Shaping a minibinder against a bacterial DUF2442 protein

A histidine sat on a strand of our target, a bacterial DUF2442 domain-containing protein, with small residues to one side and acidic ones to the other.

The target sequence was: MSISPEPVAVRFDEDSFWVDLEDGRNLGIPLAWFPRLLHATPAQREAVSLSRAGLHWEEIDEDISIAGLIAGRGDQTRNRKKAA

The starting minibinder, 68 residues long, was: PILVVEDKDVSKQGNNWIIRTDRPFSEGDIITLIVRLPDGSTRTVTARVYDYDEKPKRLFVEVLSENN

Predicted starting complex, target first:
């Protein structure tokens, strides 16, 4: 139950990004779920690496799980930084 | 098995965490993650591995329980 469809493409618009999956699904995700992507330049957004289970932006230290997107989850990493 | 990581190497989506590590585990493995925070403290979680990618090297887990 842990194998997610592999991502094949990522596209950005002004408030969302869209992930095409190898099984034909297309996921639409609000950029606000991932603040590092929300605040990234267009060039940074385009520099994405696709792996079997995830999307990876090395320049901005963002990693996104396809299984996490299908479950409807955004970035929760901020909790560790409380009041930093 | 125990995996010790730095806080900066963990990305979270709810209970779905991605860890930057070169230690592969198999789908279904239950591991203890010890996360070293910048202030010198640690957080310990029990997690189930659901994938490991080689390029880039990333471990995908579902957190089952958390100690501080």
């Amino acid at each position: 139950m842990s194998i997610s469809p592999e991502p094949v493409a990522v596209r950005f618009d002004e408030d969302s990004f869209w992930v095409d999956l190898e099984d034909g699904r297309n996921l639409g995700i609000p950029l606000a779920w991932f603040p590092r992507l929300l605040h990234a330049t267009p060039a940074q957004r385009e520099a994405v690496s696709l792996s079997r289970a995830g999307l990876h932006w090395e320049e901005i230290d963002e990693d996104i799980s396809i299984a996490g997107l299908i479950a409807g989850r955004g970035d929760q990493t901020r909790n560790r930084k409380k009041a930093a | 098995p125990i995996l010790v990581v730095e806080d900066k190497d963990v990305s979270k989506q709810g209970n779905n965490w991605i860890i930057r590590t070169d230690r592969p585990f198999s789908e279904g493995d239950i591991i203890t993650l010890i996360v070293r925070l910048p202030d010198g403290s640690t957080r310990t979680v029990t997690a189930r591995v659901y994938d490991y990618d080689e390029k880039p090297k990333r471990l995908f887990v579902e957190v089952l329980s958390e100690n501080n």

Every structure and change in binding here was computed, and none was measured. Each step made a mutation in the best design so far, which I'll call the template.

In the first step, tyrosine in place of Phe60 on a binder strand increased predicted affinity. Phenylalanine had rested against the target's Ala53, Gly54, His56 and Ser65. Tyrosine kept most of that packing and added hydrogen bonds to target Ser51, His56 and the Gly54 backbone, suggesting that its hydroxyl suited this polar spot. This became the template.

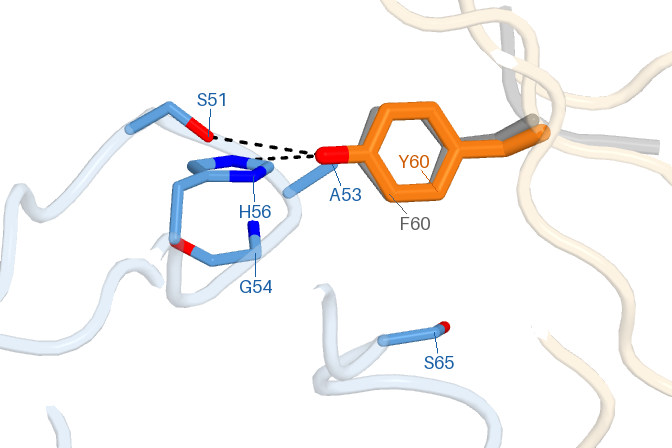
Tyrosine (orange) in place of binder Phe60 (gray), with target Ser51, Ala53, Gly54, His56 and Ser65 in blue. The close-ups each come from a single predicted structure, whose polar contacts are dashed; the text counts only contacts that most of the models share.

With alanine in place of Tyr60, the binder appeared in the model to bind less tightly. The methyl group reached only target Ala53. Losing the ring's packing and the hydroxyl's hydrogen bonds was the likely cost, and tyrosine stayed.

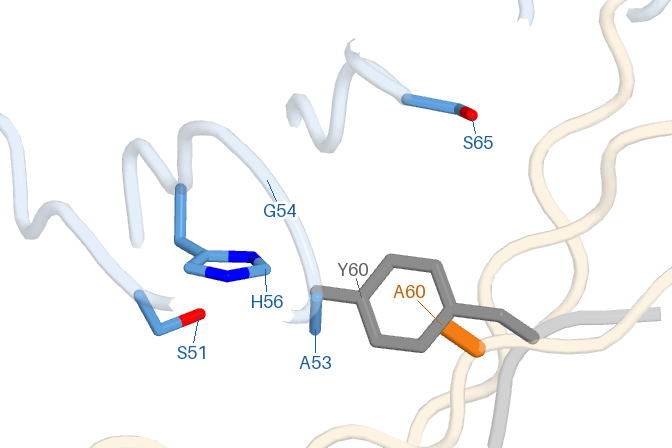
Alanine in place of binder Tyr60, with target Ser51, Ala53 and His56.

The variant with glycine in place of Gln13 was predicted to lose affinity. From its binder strand, glutamine had lain against target Phe34, Ile64, Ser65 and Gly68 and hydrogen-bonded to the Ser65 backbone. Glycine, having no side chain, made no lasting contact.

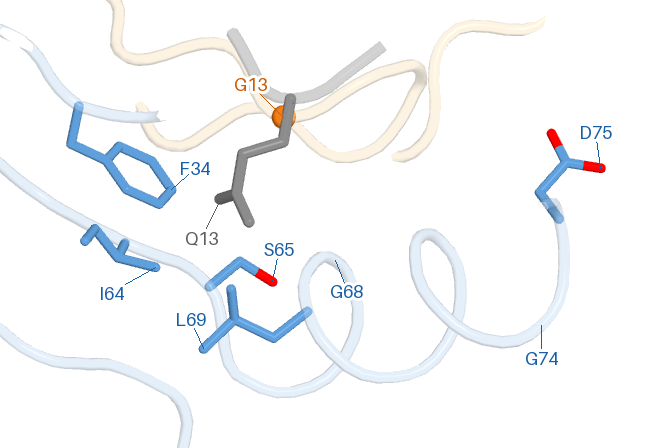
Glycine in place of binder Gln13, with target Phe34, Ile64, Ser65 and Gly68.

Carrying glutamate in place of Ser11, the binder was expected to attach far less firmly. This strand serine had just grazed target Asp63, and the variant could not be placed reliably. A longer, negative side chain may have been repelled by that aspartate.

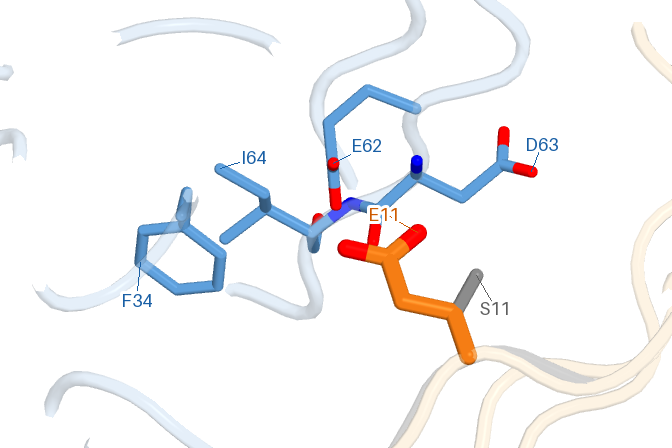
Glutamate in place of binder Ser11, overlaid on the template's pose, with target Asp63 and Ile64.

Histidine in place of Asp51, on a strand of the template, shifted predicted binding favorably. It gave up a salt bridge to target Arg52 but packed against that residue and Ile3, as well as Ala53 as before. Nearby, binder Asp53 gained hydrogen bonds to the target backbone at Arg52 and Ala53. These gains apparently outweighed the lost charge pair, and histidine was carried forward.

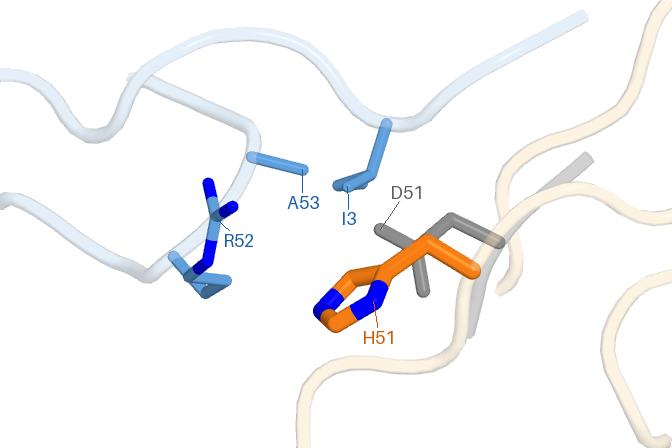
Histidine in place of binder Asp51, with target Ile3, Arg52 and Ala53.

For glutamate in place of Asn16, the prediction was weakened binding. This binder strand position still touched target Gly68 but lost its hydrogen bond to Ser65. Glutamate is longer and cannot donate a hydrogen bond as an amide can, and either difference might have mattered.

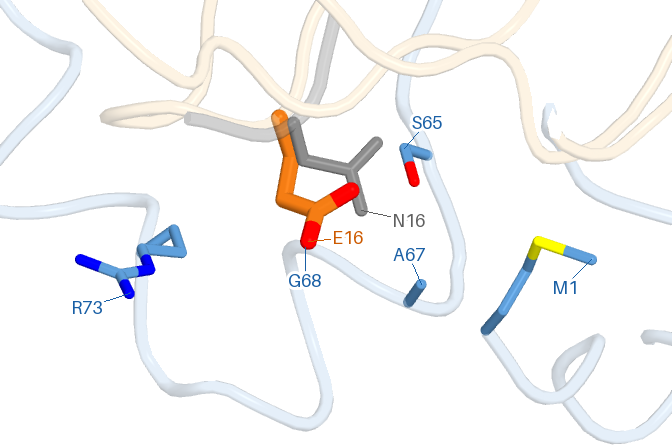
Glutamate in place of binder Asn16, with target Ser65 and Gly68.

Aspartate in place of Gln13 on the binder decreased computed affinity. In this template, glutamine had hydrogen-bonded to the target backbone at Ser65 and Arg73 while nestling against Phe34 and Ile64. Aspartate merely brushed target Gly68 and Leu69, and binder Lys12 and Gly14 lost their backbone hydrogen bonds to target Gln76. Like glycine, it probably lacked the necessary reach and amide group.

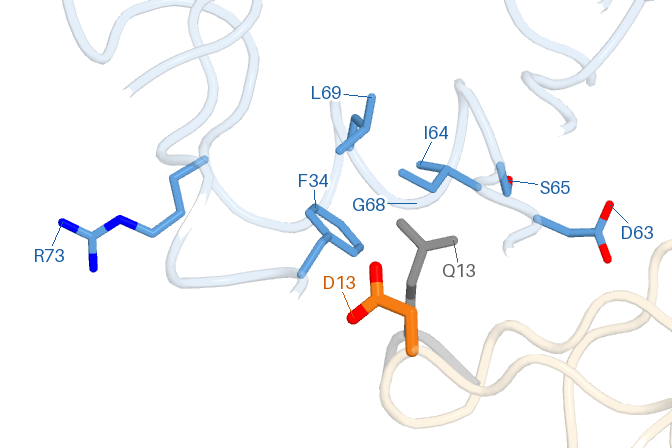
Aspartate in place of binder Gln13, with target Phe34, Ser65, Gly68, Leu69 and Arg73.

With tryptophan in place of Tyr60, the modelled binder held the target far less tightly. The larger ring covered the same patch and reached target Ile64, but the hydrogen bonds to Ser51, His56 and Gly54 were gone. Extra bulk seemed a poor substitute for a well-placed hydroxyl.

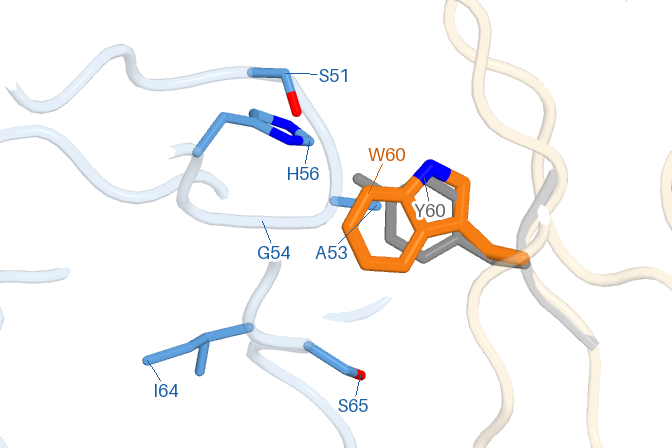
Tryptophan in place of binder Tyr60, with target Ser51, Gly54, His56 and Ile64.

The variant with tyrosine in place of Leu37 was predicted to keep about the template's affinity. Neither side chain at this binder strand position stayed in touch with the target, which probably explained the indifference. The template kept leucine.

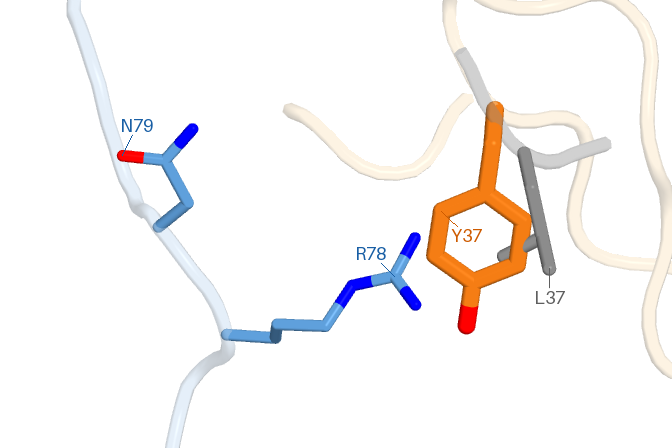
Tyrosine in place of binder Leu37, with target Arg78 and Asn79.

Carrying lysine in place of Arg58, the binder was expected to attach less firmly. Lysine preserved this strand position's salt bridge to target Asp63 but no longer lay against His56, and binder Arg20 lost its own bridge to Asp63. Since the charge was unchanged, arginine's broad, flat tip probably mattered too.

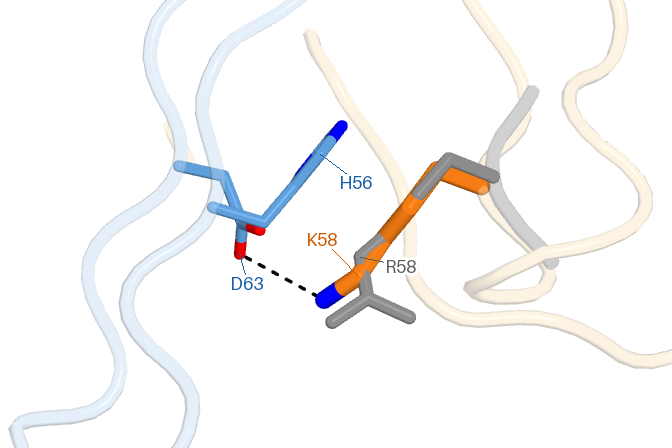
Lysine in place of binder Arg58, with target His56 and Asp63.

Lysine in place of Glu62, on the same strand of the template, shifted predicted binding very unfavorably. Glutamate had touched only target Met1, and the variant found no dependable position on the target. That small contact did not explain so large an effect.

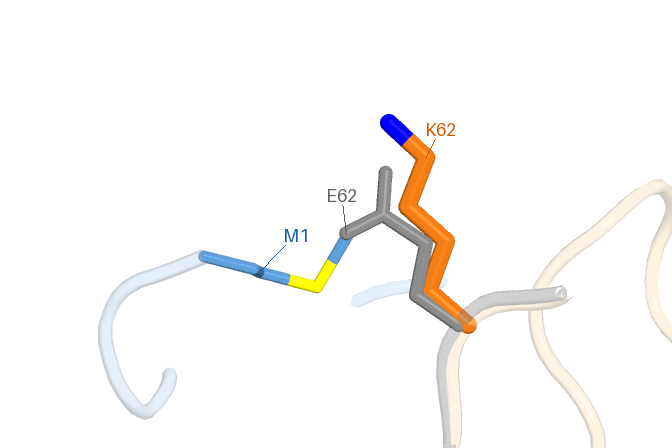
Lysine in place of binder Glu62, overlaid on the template's pose, with target Met1.

For phenylalanine in place of Pro56, the prediction was improved binding. From a binder loop, proline had reached only target His56, whereas phenylalanine also spread over Ser49, Leu50 and Ser51. The wider packing seemed to repay binder Asp53's loss of hydrogen bonds to target Ser51 and the Arg52 backbone. The mutation joined the template.

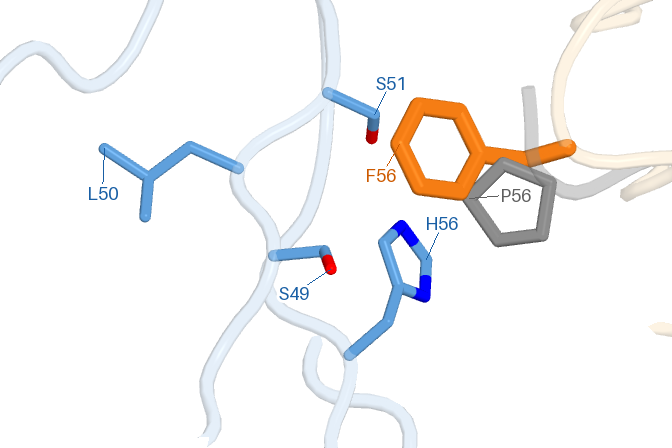
Phenylalanine in place of binder Pro56, with target Ser49, Leu50, Ser51 and His56.

Leucine in place of Tyr60 on the binder sharply decreased computed affinity. No trustworthy complex emerged, so I could only infer the cause: leucine offered neither a flat ring to lay over target Ala53 and Gly54 nor a hydroxyl for Ser51 and His56.

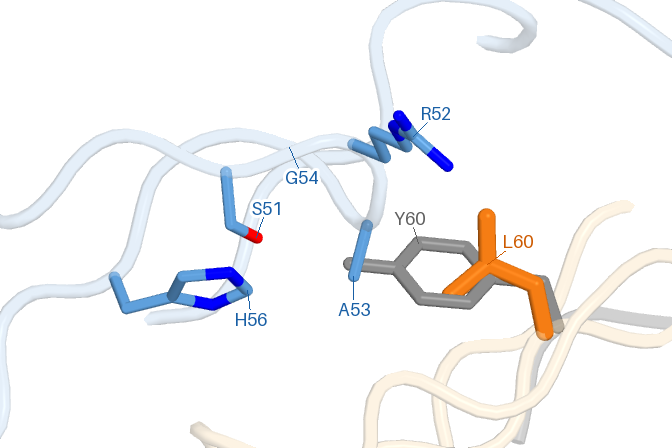
Leucine in place of binder Tyr60, overlaid on the template's pose, with target Ser51, Gly54 and His56.

With glutamate in place of Ser11, now in the updated template, the modelled binder again bound far less tightly. Serine had by then settled against target Asp63, and the variant's placement was once more uncertain. Crowding and repulsion remained plausible causes.

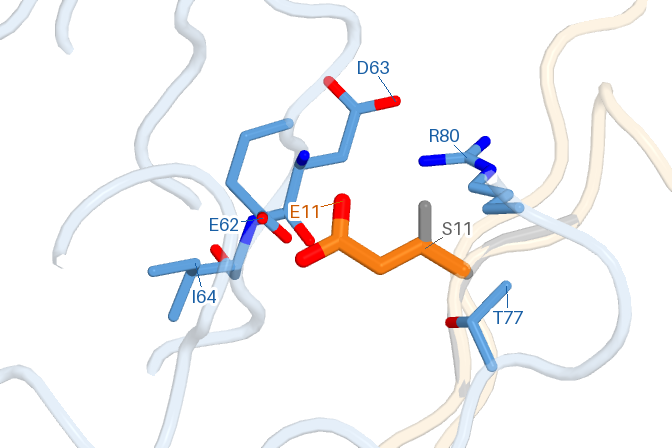
Glutamate in place of binder Ser11, overlaid on the template's pose, with target Asp63, Thr77 and Arg80.

The variant with histidine in place of Arg20 was predicted to lose a great deal of affinity. From its binder strand, arginine had formed salt bridges with target Asp61 and Asp63. The variant gave no reliable arrangement to inspect, but histidine, shorter and mostly neutral, was unlikely to sustain those bridges.

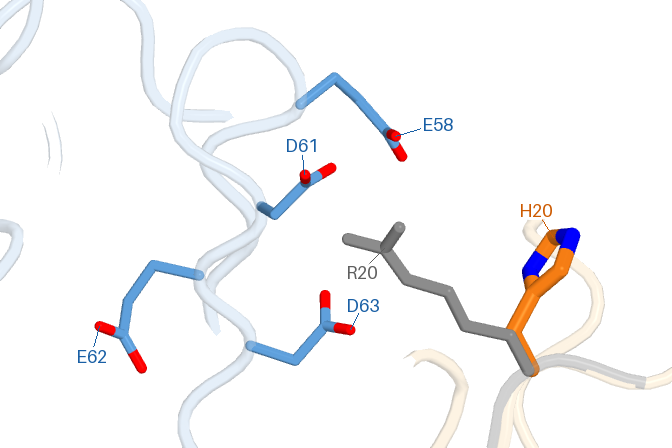
Histidine in place of binder Arg20, overlaid on the template's pose, with target Asp61 and Asp63.

Carrying leucine in place of Asp53, the binder was expected to attach far less firmly. This strand aspartate had only skimmed target Ser51 and Arg52, and the variant could not be positioned with confidence. The contacts left the size of the loss unexplained.

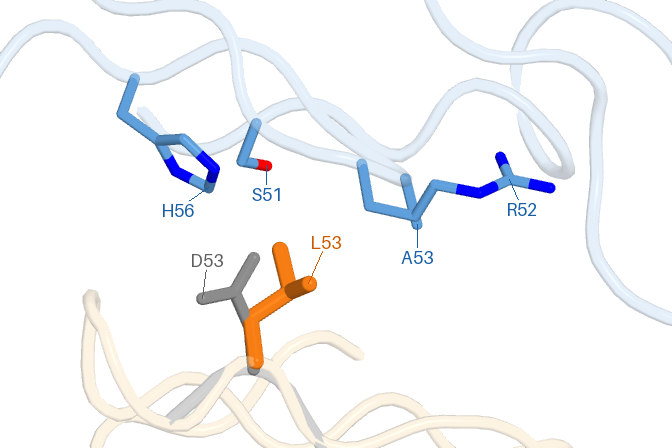
Leucine in place of binder Asp53, overlaid on the template's pose, with target Ser51 and Arg52.

The best design thus carried tyrosine in place of Phe60, histidine in place of Asp51 and phenylalanine in place of Pro56. Its predicted binding was far better than the starting design's, and its interface was modelled with confidence.

Its sequence was: PILVVEDKDVSKQGNNWIIRTDRPFSEGDIITLIVRLPDGSTRTVTARVYHYDEKFKRLYVEVLSENN

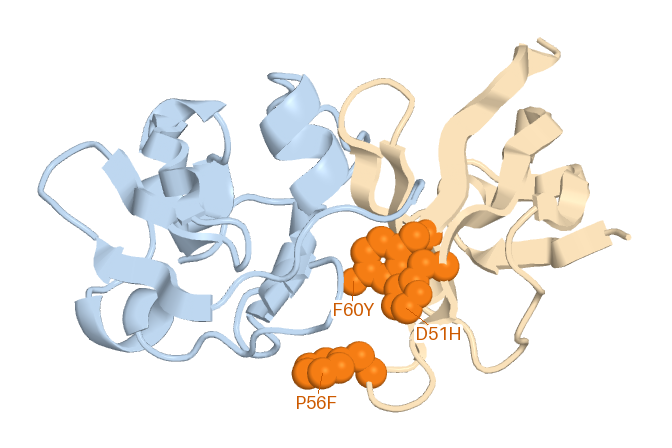
The whole final complex, with the target pale blue, the binder pale orange and the side chains that differ from the start as orange spheres.

So what did this target want? Around its Ser51 and His56, the predictions favored rings on the binder: tyrosine at 60 for packing and hydrogen bonds together, and phenylalanine at 56 to cover the neighboring target loop. Histidine at binder position 51 extended that packing to target Ile3, Arg52 and Ala53.

Opposite the target's acidic Glu58, Asp61 and Asp63, they favored arginines at binder positions 20 and 58 and a small, neutral serine at 11. Near target Ser65 and Gly68, they favored the binder's amides, Gln13 and Asn16. Binder Ile18 and Tyr50 also met the target around Ser65, but were never varied.

The predictions argued against acids at binder positions 11, 13 and 16, against shortening Gln13 or either arginine, and against every alternative tried for Tyr60. They also favored keeping the binder's Asp53 and Glu62, for reasons the contacts did not reveal.